User: The target is the Herbaspirillum regulator of ribonuclease activity B domain-containing protein: MKNIVITILMALSLTSALAEECETRNNNISLEKIQGMFGQIKNQAKWDMSAPLVWGYFFVDPSQSKLSELSNYLGTNGYNMVELFFNGKSFTLHVEKSEVHTPESLNQRNTDFSALAKQRCIRSYDGFDVGAPKKS

The starting nanobody, numbered sequentially, is: QVQLVETGGGLVQAGGSLRLSCAASGNTFSILAMGWFRQAPGKQRELVAAISLGGRTDYADSVKGRFTISRDNTKGSVYLQMNSLKPEDTAVYYCAASFGFHLRGNADYWGRGTQVTVSS

Predicted complex (target, then binder):
Amino acid sequence: MKNIVITILMALSLTSALAEECETRNNNISLEKIQGMFGQIKNQAKWDMSAPLVWGYFFVDPSQSKLSELSNYLGTNGYNMVELFFNGKSFTLHVEKSEVHTPESLNQRNTDFSALAKQRCIRSYDGFDVGAPKKS
Amino acid sequence: QVQLVETGGGLVQAGGSLRLSCAASGNTFSILAMGWFRQAPGKQRELVAAISLGGRTDYADSVKGRFTISRDNTKGSVYLQMNSLKPEDTAVYYCAASFGFHLRGNADYWGRGTQVTVSS
Repeated sequence: MKNIVITILMALSLTSALAEECETRNNNISLEKIQGMFGQIKNQAKWDMSAPLVWGYFFVDPSQSKLSELSNYLGTNGYNMVELFFNGKSFTLHVEKSEVHTPESLNQRNTDFSALAKQRCIRSYDGFDVGAPKKS
Repeated sequence: QVQLVETGGGLVQAGGSLRLSCAASGNTFSILAMGWFRQAPGKQRELVAAISLGGRTDYADSVKGRFTISRDNTKGSVYLQMNSLKPEDTAVYYCAASFGFHLRGNADYWGRGTQVTVSS
């Protein structure tokens, strides 16, 4: 009992120390908040939320090369790079994709991109935006 | 319909300060990333400052250290505190908004603009 507790605490502490070679910030956007946002966008923009919209995704890091490599990877996975912007402290990668989301699929995308940012030692996956459908 | 109303522009001497305010109408402030663009005569419109839903801020290099963007979610407003103003800051300042966590460069909603004039 005491030895198991000490081992668990030591393992958790050691795992935290060894796993934290990169600083990646948490994204805490809840599904409930995303559900509310879909309702408000539908009501205010009058867009068809069941059709493709232009979803933007944002990654922030002080390293341009890390974000350029991420942009290349996402490009092979159907995302388009819109901009790599420097604000004086860090770069922001803006990629976008014309696609359909539900609150649940967007929540999953945020989870996947937060994990991707951590995997590549990127400072932050900073969330999404959405714009009007592309004109044909 | 999102409507954005700017206030706080005017004439100020170089080295002075102004505070711009932008209020978003309706119930949408809680889902808007917002910010400020400016356009001087004969120049392209440029991003000045942006603030995400999470409070992350971005600034153009030309204003960094002099301008501060903030948001008050209770009042549904975004503010731009402009200090150490220079004549080259003279422009029409536009409030802009996008749905989501980041203000995109081609924002969906724009205010009518407010003139800022910095005299030498």

All structures and binding effects here are computed estimates, untested by experiment.

Trial 1 swaps binder leucine 53 to methionine and phenylalanine 99 to isoleucine. Leu53 grazes target Met37, while Phe99 rests against target Ile41, Ala45 and Trp47 and shares a backbone hydrogen bond with Val130. What happens?

Reply: The modelled interaction gets far weaker, so the starting design remains the reference. No reliable pose emerges, and neither swap can be blamed alone.

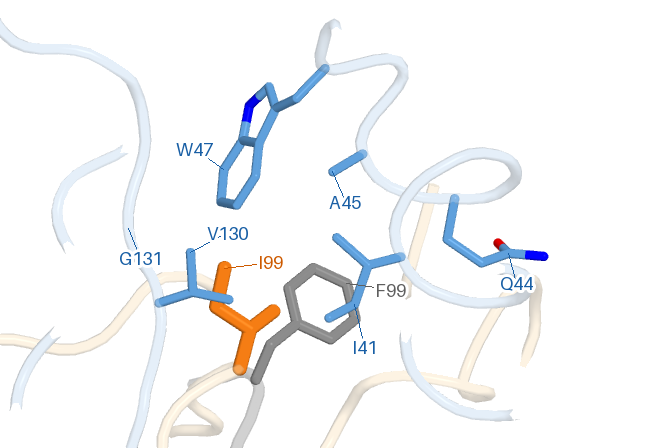
Phenylalanine 99 to isoleucine, overlaid on the earlier pose near target Ile41 and Trp47 (old side chain gray, new orange, target blue). These views use one predicted model apiece and draw its polar contacts as dashes; some don't hold up in repeat predictions, and the text doesn't count them.

User: Trial 2 swaps glycine 100 to arginine in CDR3. How does replacing a residue that brushes target Met37, Phe128 and Asp129 fare?

Reply: It is predicted to diminish binding greatly. The binder finds no dependable placement, perhaps because arginine lacks room.

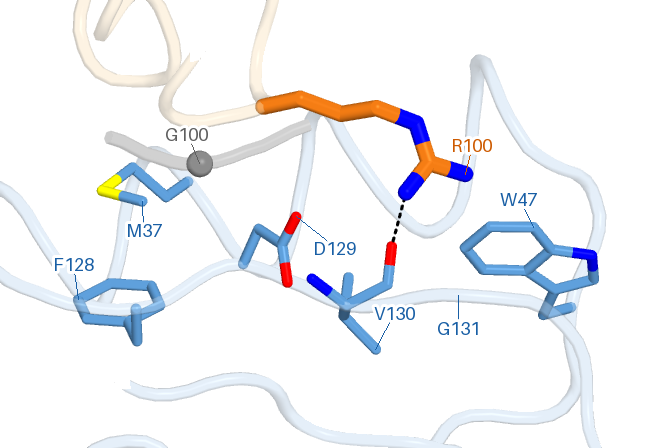
Glycine 100 to arginine, near target Met37, Phe128 and Asp129.

User: What about trial 3, phenylalanine 101 to threonine? Phe101 contacts target Ile29, Met37 and Phe128, pairing backbones with Phe128.

Reply: The modelled interaction gets stronger, making this the reference. Thr101 keeps all but the Met37 contact, which binder Leu53 takes up. Its added hydrogen bond to the Phe128 backbone may explain the gain.

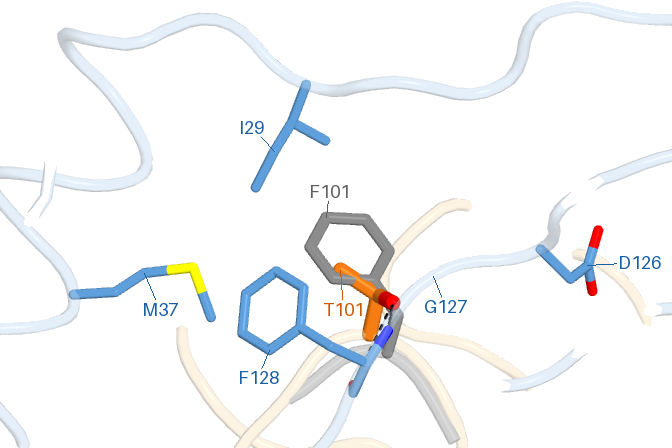
Phenylalanine 101 to threonine, near target Ile29, Met37 and Phe128.

User: And trial 4, glycine 100 to asparagine, again beside target Met37, Phe128 and Asp129?

Reply: Predicted binding diminishes. Asn100 meets target Asp129 and hydrogen-bonds to the Val130 backbone, but the binder shifts and CDR1 loses contacts with target Met37, Gln40 and Gln44. Glycine's small size or flexibility probably helps seat the loop.

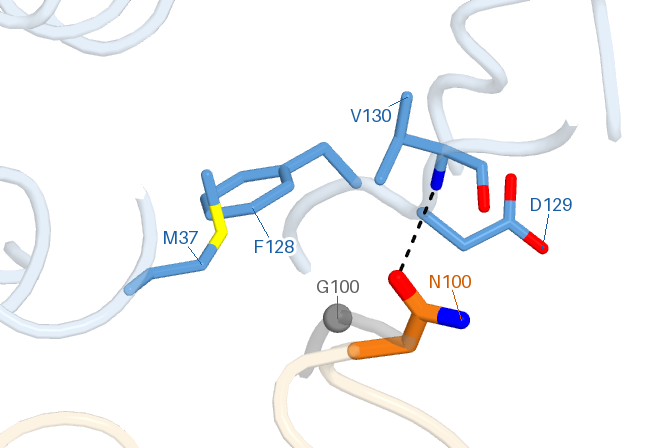
Glycine 100 to asparagine, near target Asp129 and Val130.

User: Trial 5 swaps serine 98 to threonine, where CDR3 lightly touches target Asp129. Does that matter?

Reply: The modelled interaction gets weaker. Thr98 only skims target Asp129 and Val130, while binder Arg104 loses its salt bridge to Asp129. The added methyl may disturb its neighbours.

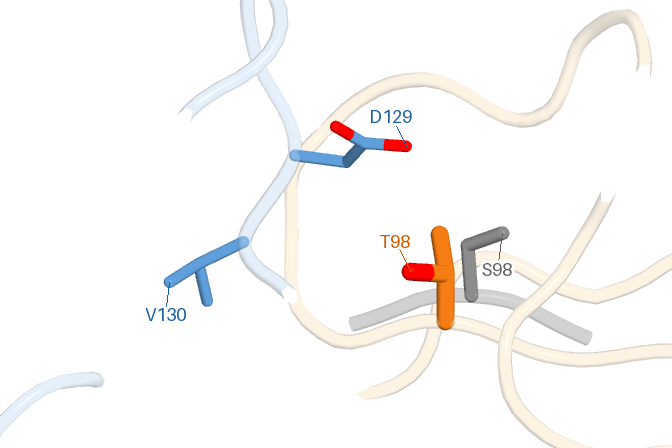
Serine 98 to threonine, near target Asp129 and Val130.

User: Trial 6 combines serine 30 to glycine, in CDR1, with serine 98 to arginine. Ser30 hydrogen-bonds to target Gln40, and Ser98 grazes target Asp129. What follows?

Reply: The pair is predicted to boost binding, and both enter the reference. Gly30 has no lasting contact, but Arg98 forms a salt bridge with Asp129. The pose shifts, bringing binder Arg56 to target Val60, Ser90 and Thr92. Charge pairing plausibly helps, though neither swap is isolated.

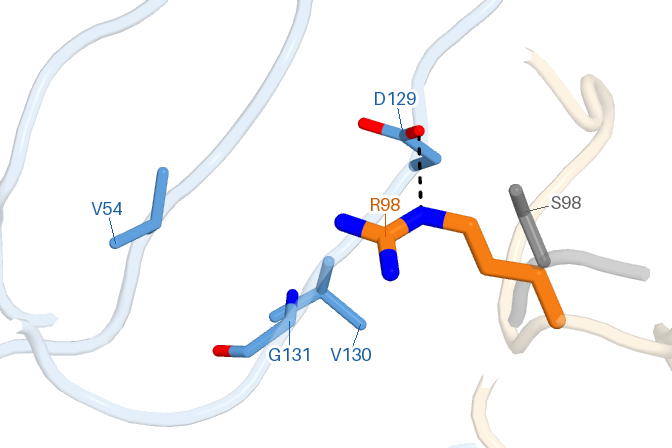
Serine 98 to arginine, near target Asp129 and Val130.

User: Trial 7 swaps arginine 98 to aspartate and aspartate 108 to isoleucine. Arg98 pairs with target Asp129, and Asp108 lies against target Trp47. What is the effect?

Reply: Predicted binding diminishes sharply, with no trustworthy pose. Asp98 could repel Asp129, though Ile108 may also contribute.

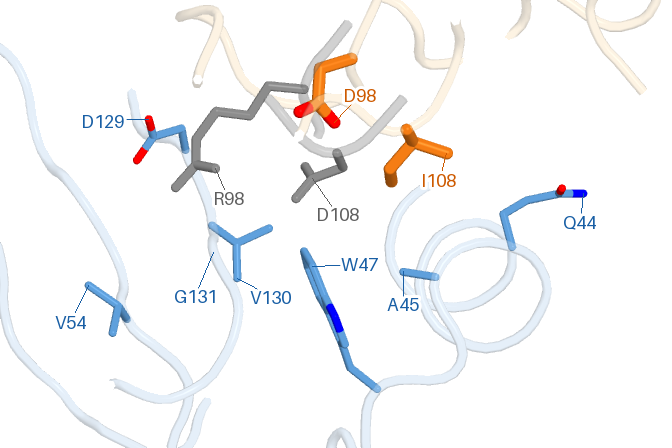
Arginine 98 to aspartate and aspartate 108 to isoleucine, near target Trp47 and Asp129.

User: How about trial 8, aspartate 108 to histidine, at that same CDR3 contact with target Trp47?

Reply: This strengthens the modelled interaction and joins the reference. His108 still touches Trp47. Its ring may suit tryptophan better than a carboxylate does, and shedding negative charge near target Asp129 could help.

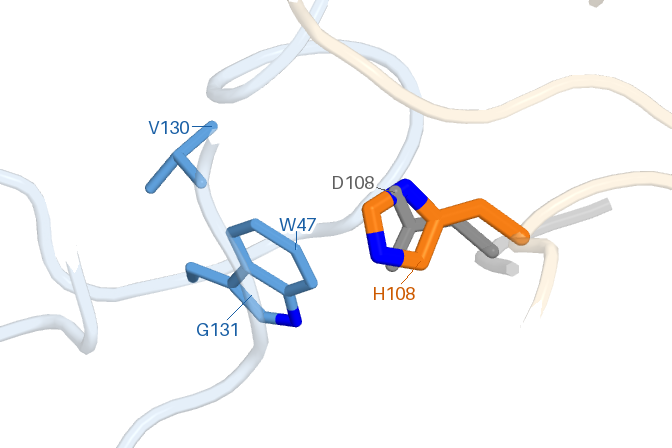
Aspartate 108 to histidine, near target Trp47 and Val130.

User: Trial 9 swaps phenylalanine 99 to asparagine. Phe99 now contacts target Gln40, Ile41, Ala45 and Trp47, and pairs backbones with Val130. What changes?

Reply: The modelled interaction gets much weaker. Asn99 holds no stable contact, and binder Arg98 and Thr101 lose packing too. A small polar amide probably cannot anchor the loop in this hydrophobic patch.

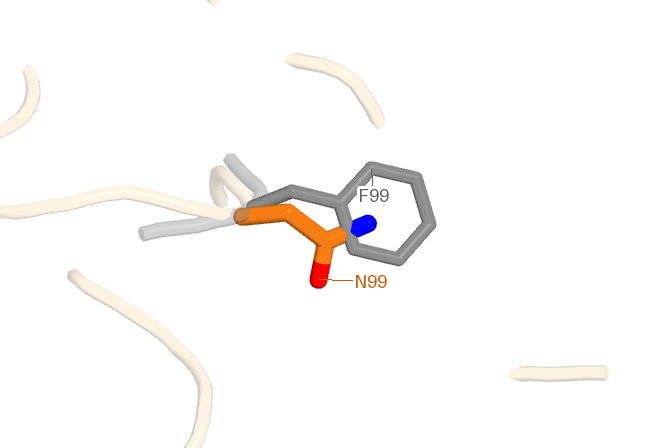
Phenylalanine 99 to asparagine, with the old binder overlaid on the new pose.

User: And trial 10, phenylalanine 99 to isoleucine, starting from those same contacts?

Reply: It is predicted to boost binding and becomes the reference. Ile99 keeps the backbone bond and nestles among target Met37, Ile41, Lys46, Trp47 and Val130, suggesting its branched shape fits better. Trial 1's loss may therefore reflect binder Met53 or the earlier sequence context.

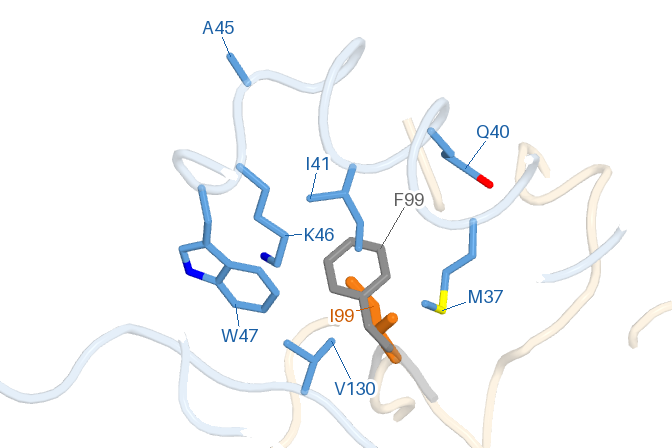
Phenylalanine 99 to isoleucine, near target Met37, Ile41 and Trp47.

User: Trial 11 swaps leucine 53 to valine and arginine 56 to lysine in CDR2. Leu53 touches target Ile29, while Arg56 contacts target Val60 and forms a salt bridge with Asp126. The result?

Reply: The modelled interaction gets weaker. Val53 loses steady contact, and Lys56 retains only Val60. Shorter reach could explain either loss, but their effects cannot be separated.

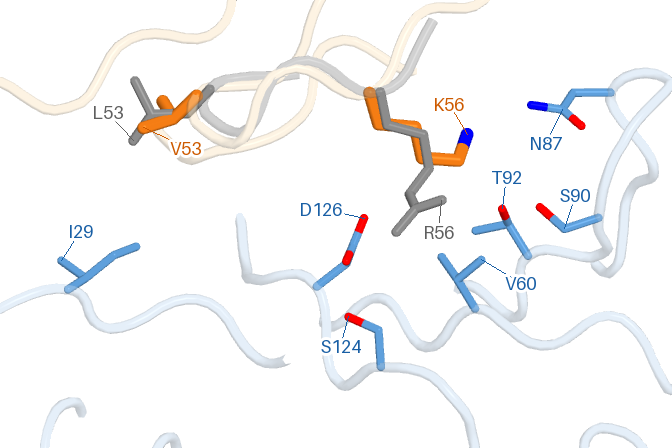
Leucine 53 to valine and arginine 56 to lysine, near target Ile29, Val60 and Asp126.

User: Trial 12 swaps arginine 98 to leucine and isoleucine 99 to phenylalanine, which currently engage target Asp129 and the Ile41 patch. How does it fare?

Reply: Together they are predicted to diminish binding greatly. Leu98 cannot form the salt bridge, and Phe99 touches target Met37, Gln40 and Ile41 without the Val130 backbone bond. Both losses probably matter.

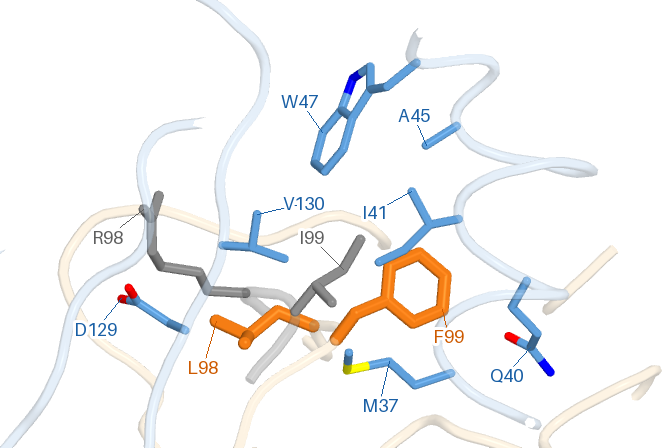
Arginine 98 to leucine and isoleucine 99 to phenylalanine, near target Ile41 and Asp129.

User: What about trial 13, arginine 104 to tyrosine? This CDR3 arginine lies against target Phe58 and Phe85 and forms a salt bridge with Glu83.

Reply: The modelled interaction gets far weaker. Tyr104 contacts target Phe58, Val60 and Thr92 and hydrogen-bonds to Asp126, but the pose shifts and CDR1's contacts rearrange. These gains apparently cannot replace the salt bridge.

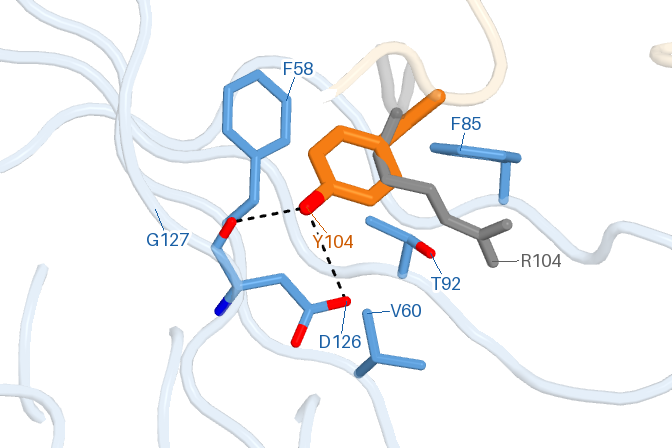
Arginine 104 to tyrosine near target Phe58 and Asp126, with the old binder overlaid on the new pose.

User: Trial 14 swaps threonine 101 to glutamate and tyrosine 109 to phenylalanine. Thr101 sits against target Gly127 and Phe128, and Tyr109 hydrogen-bonds to target Gln44. What happens?

Reply: Predicted binding diminishes steeply. Glu101 keeps those contacts and adds target Ile29, but Phe109 disengages and the pose moves. The missing hydroxyl, or added negative charge near target Asp126, could be responsible.

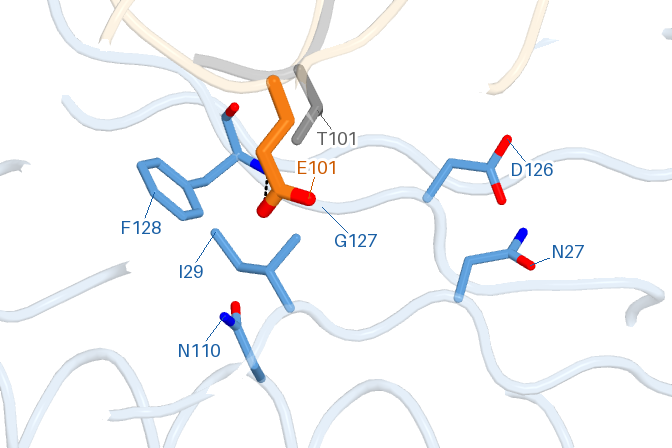
Threonine 101 to glutamate, near target Ile29, Asp126 and Phe128.

User: And trial 15, threonine 101 to tyrosine, also against target Gly127 and Phe128?

Reply: A much weaker modelled interaction results. Tyr101 hydrogen-bonds to the backbones of target Asn27 and Ile29, but threonine's extra bond to Phe128 disappears, and CDR1 and CDR2 lose some packing. As with phenylalanine, the ring may be too bulky.

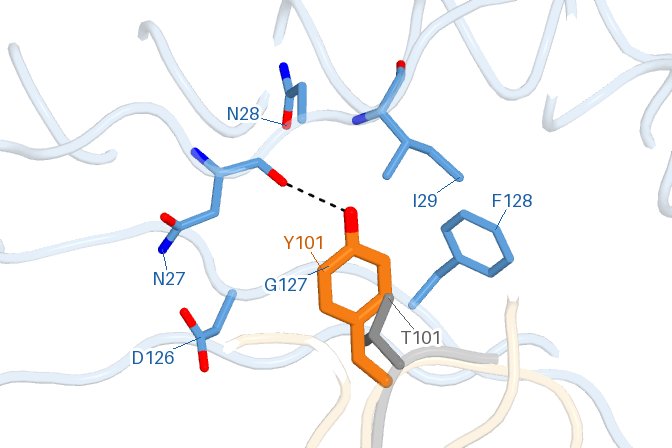
Threonine 101 to tyrosine, near target Asn27, Ile29 and Phe128.

User: Trial 16 swaps binder asparagine 27 to aspartate, where CDR1 grazes target Gln40. Any effect?

Reply: Predicted binding is essentially unchanged, and the reference stays. Asp27 also just brushes Gln40, suggesting a peripheral position.

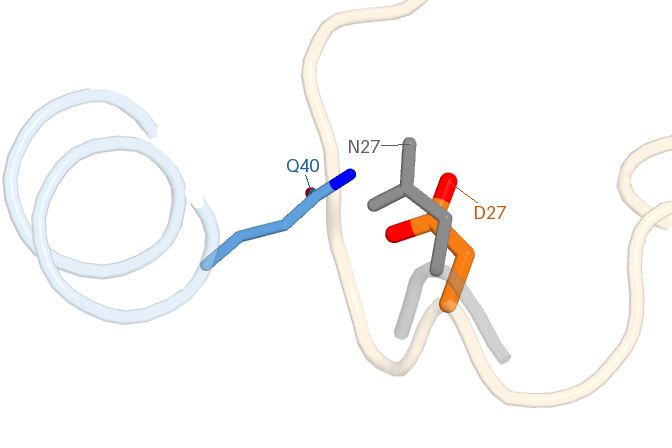
Asparagine 27 to aspartate, near target Gln40.

User: Which design comes out best?

Reply: The trial 10 design, carrying Gly30, Arg98, Ile99, Thr101 and His108, has a far stronger modelled interaction than the start: QVQLVETGGGLVQAGGSLRLSCAASGNTFGILAMGWFRQAPGKQRELVAAISLGGRTDYADSVKGRFTISRDNTKGSVYLQMNSLKPEDTAVYYCAARIGTHLRGNAHYWGRGTQVTVSS

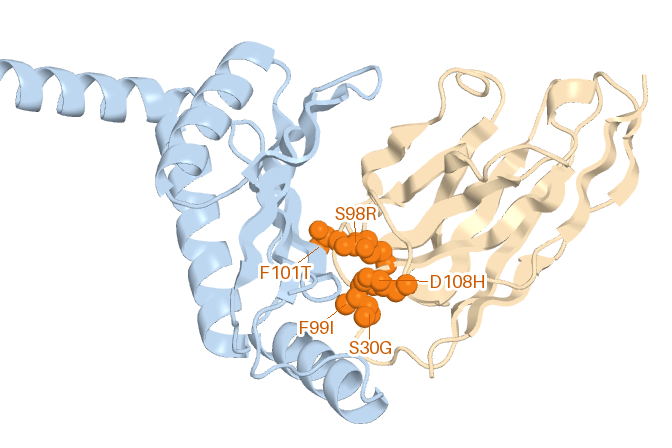
The final complex, with the target pale blue, the binder pale orange and changed side chains as orange spheres.

User: What does this target want from a binder?

Reply: The predictions favor a CDR3 that pairs backbones with target Phe128 and Val130, with a branched hydrophobic side chain at 99, glycine at 100, a small hydrogen-bonding residue at 101 and histidine at 108 against target Trp47. Around these, they favor arginines at 56, 98 and 104, facing target Asp126, Asp129 and Glu83, although support for the first two comes from paired swaps. Binder Ile31 and Leu53 add hydrophobic cover around target Ile29.

They disfavor a small polar residue at 99, larger residues at 100, aromatic rings at 101 and giving up those salt bridges.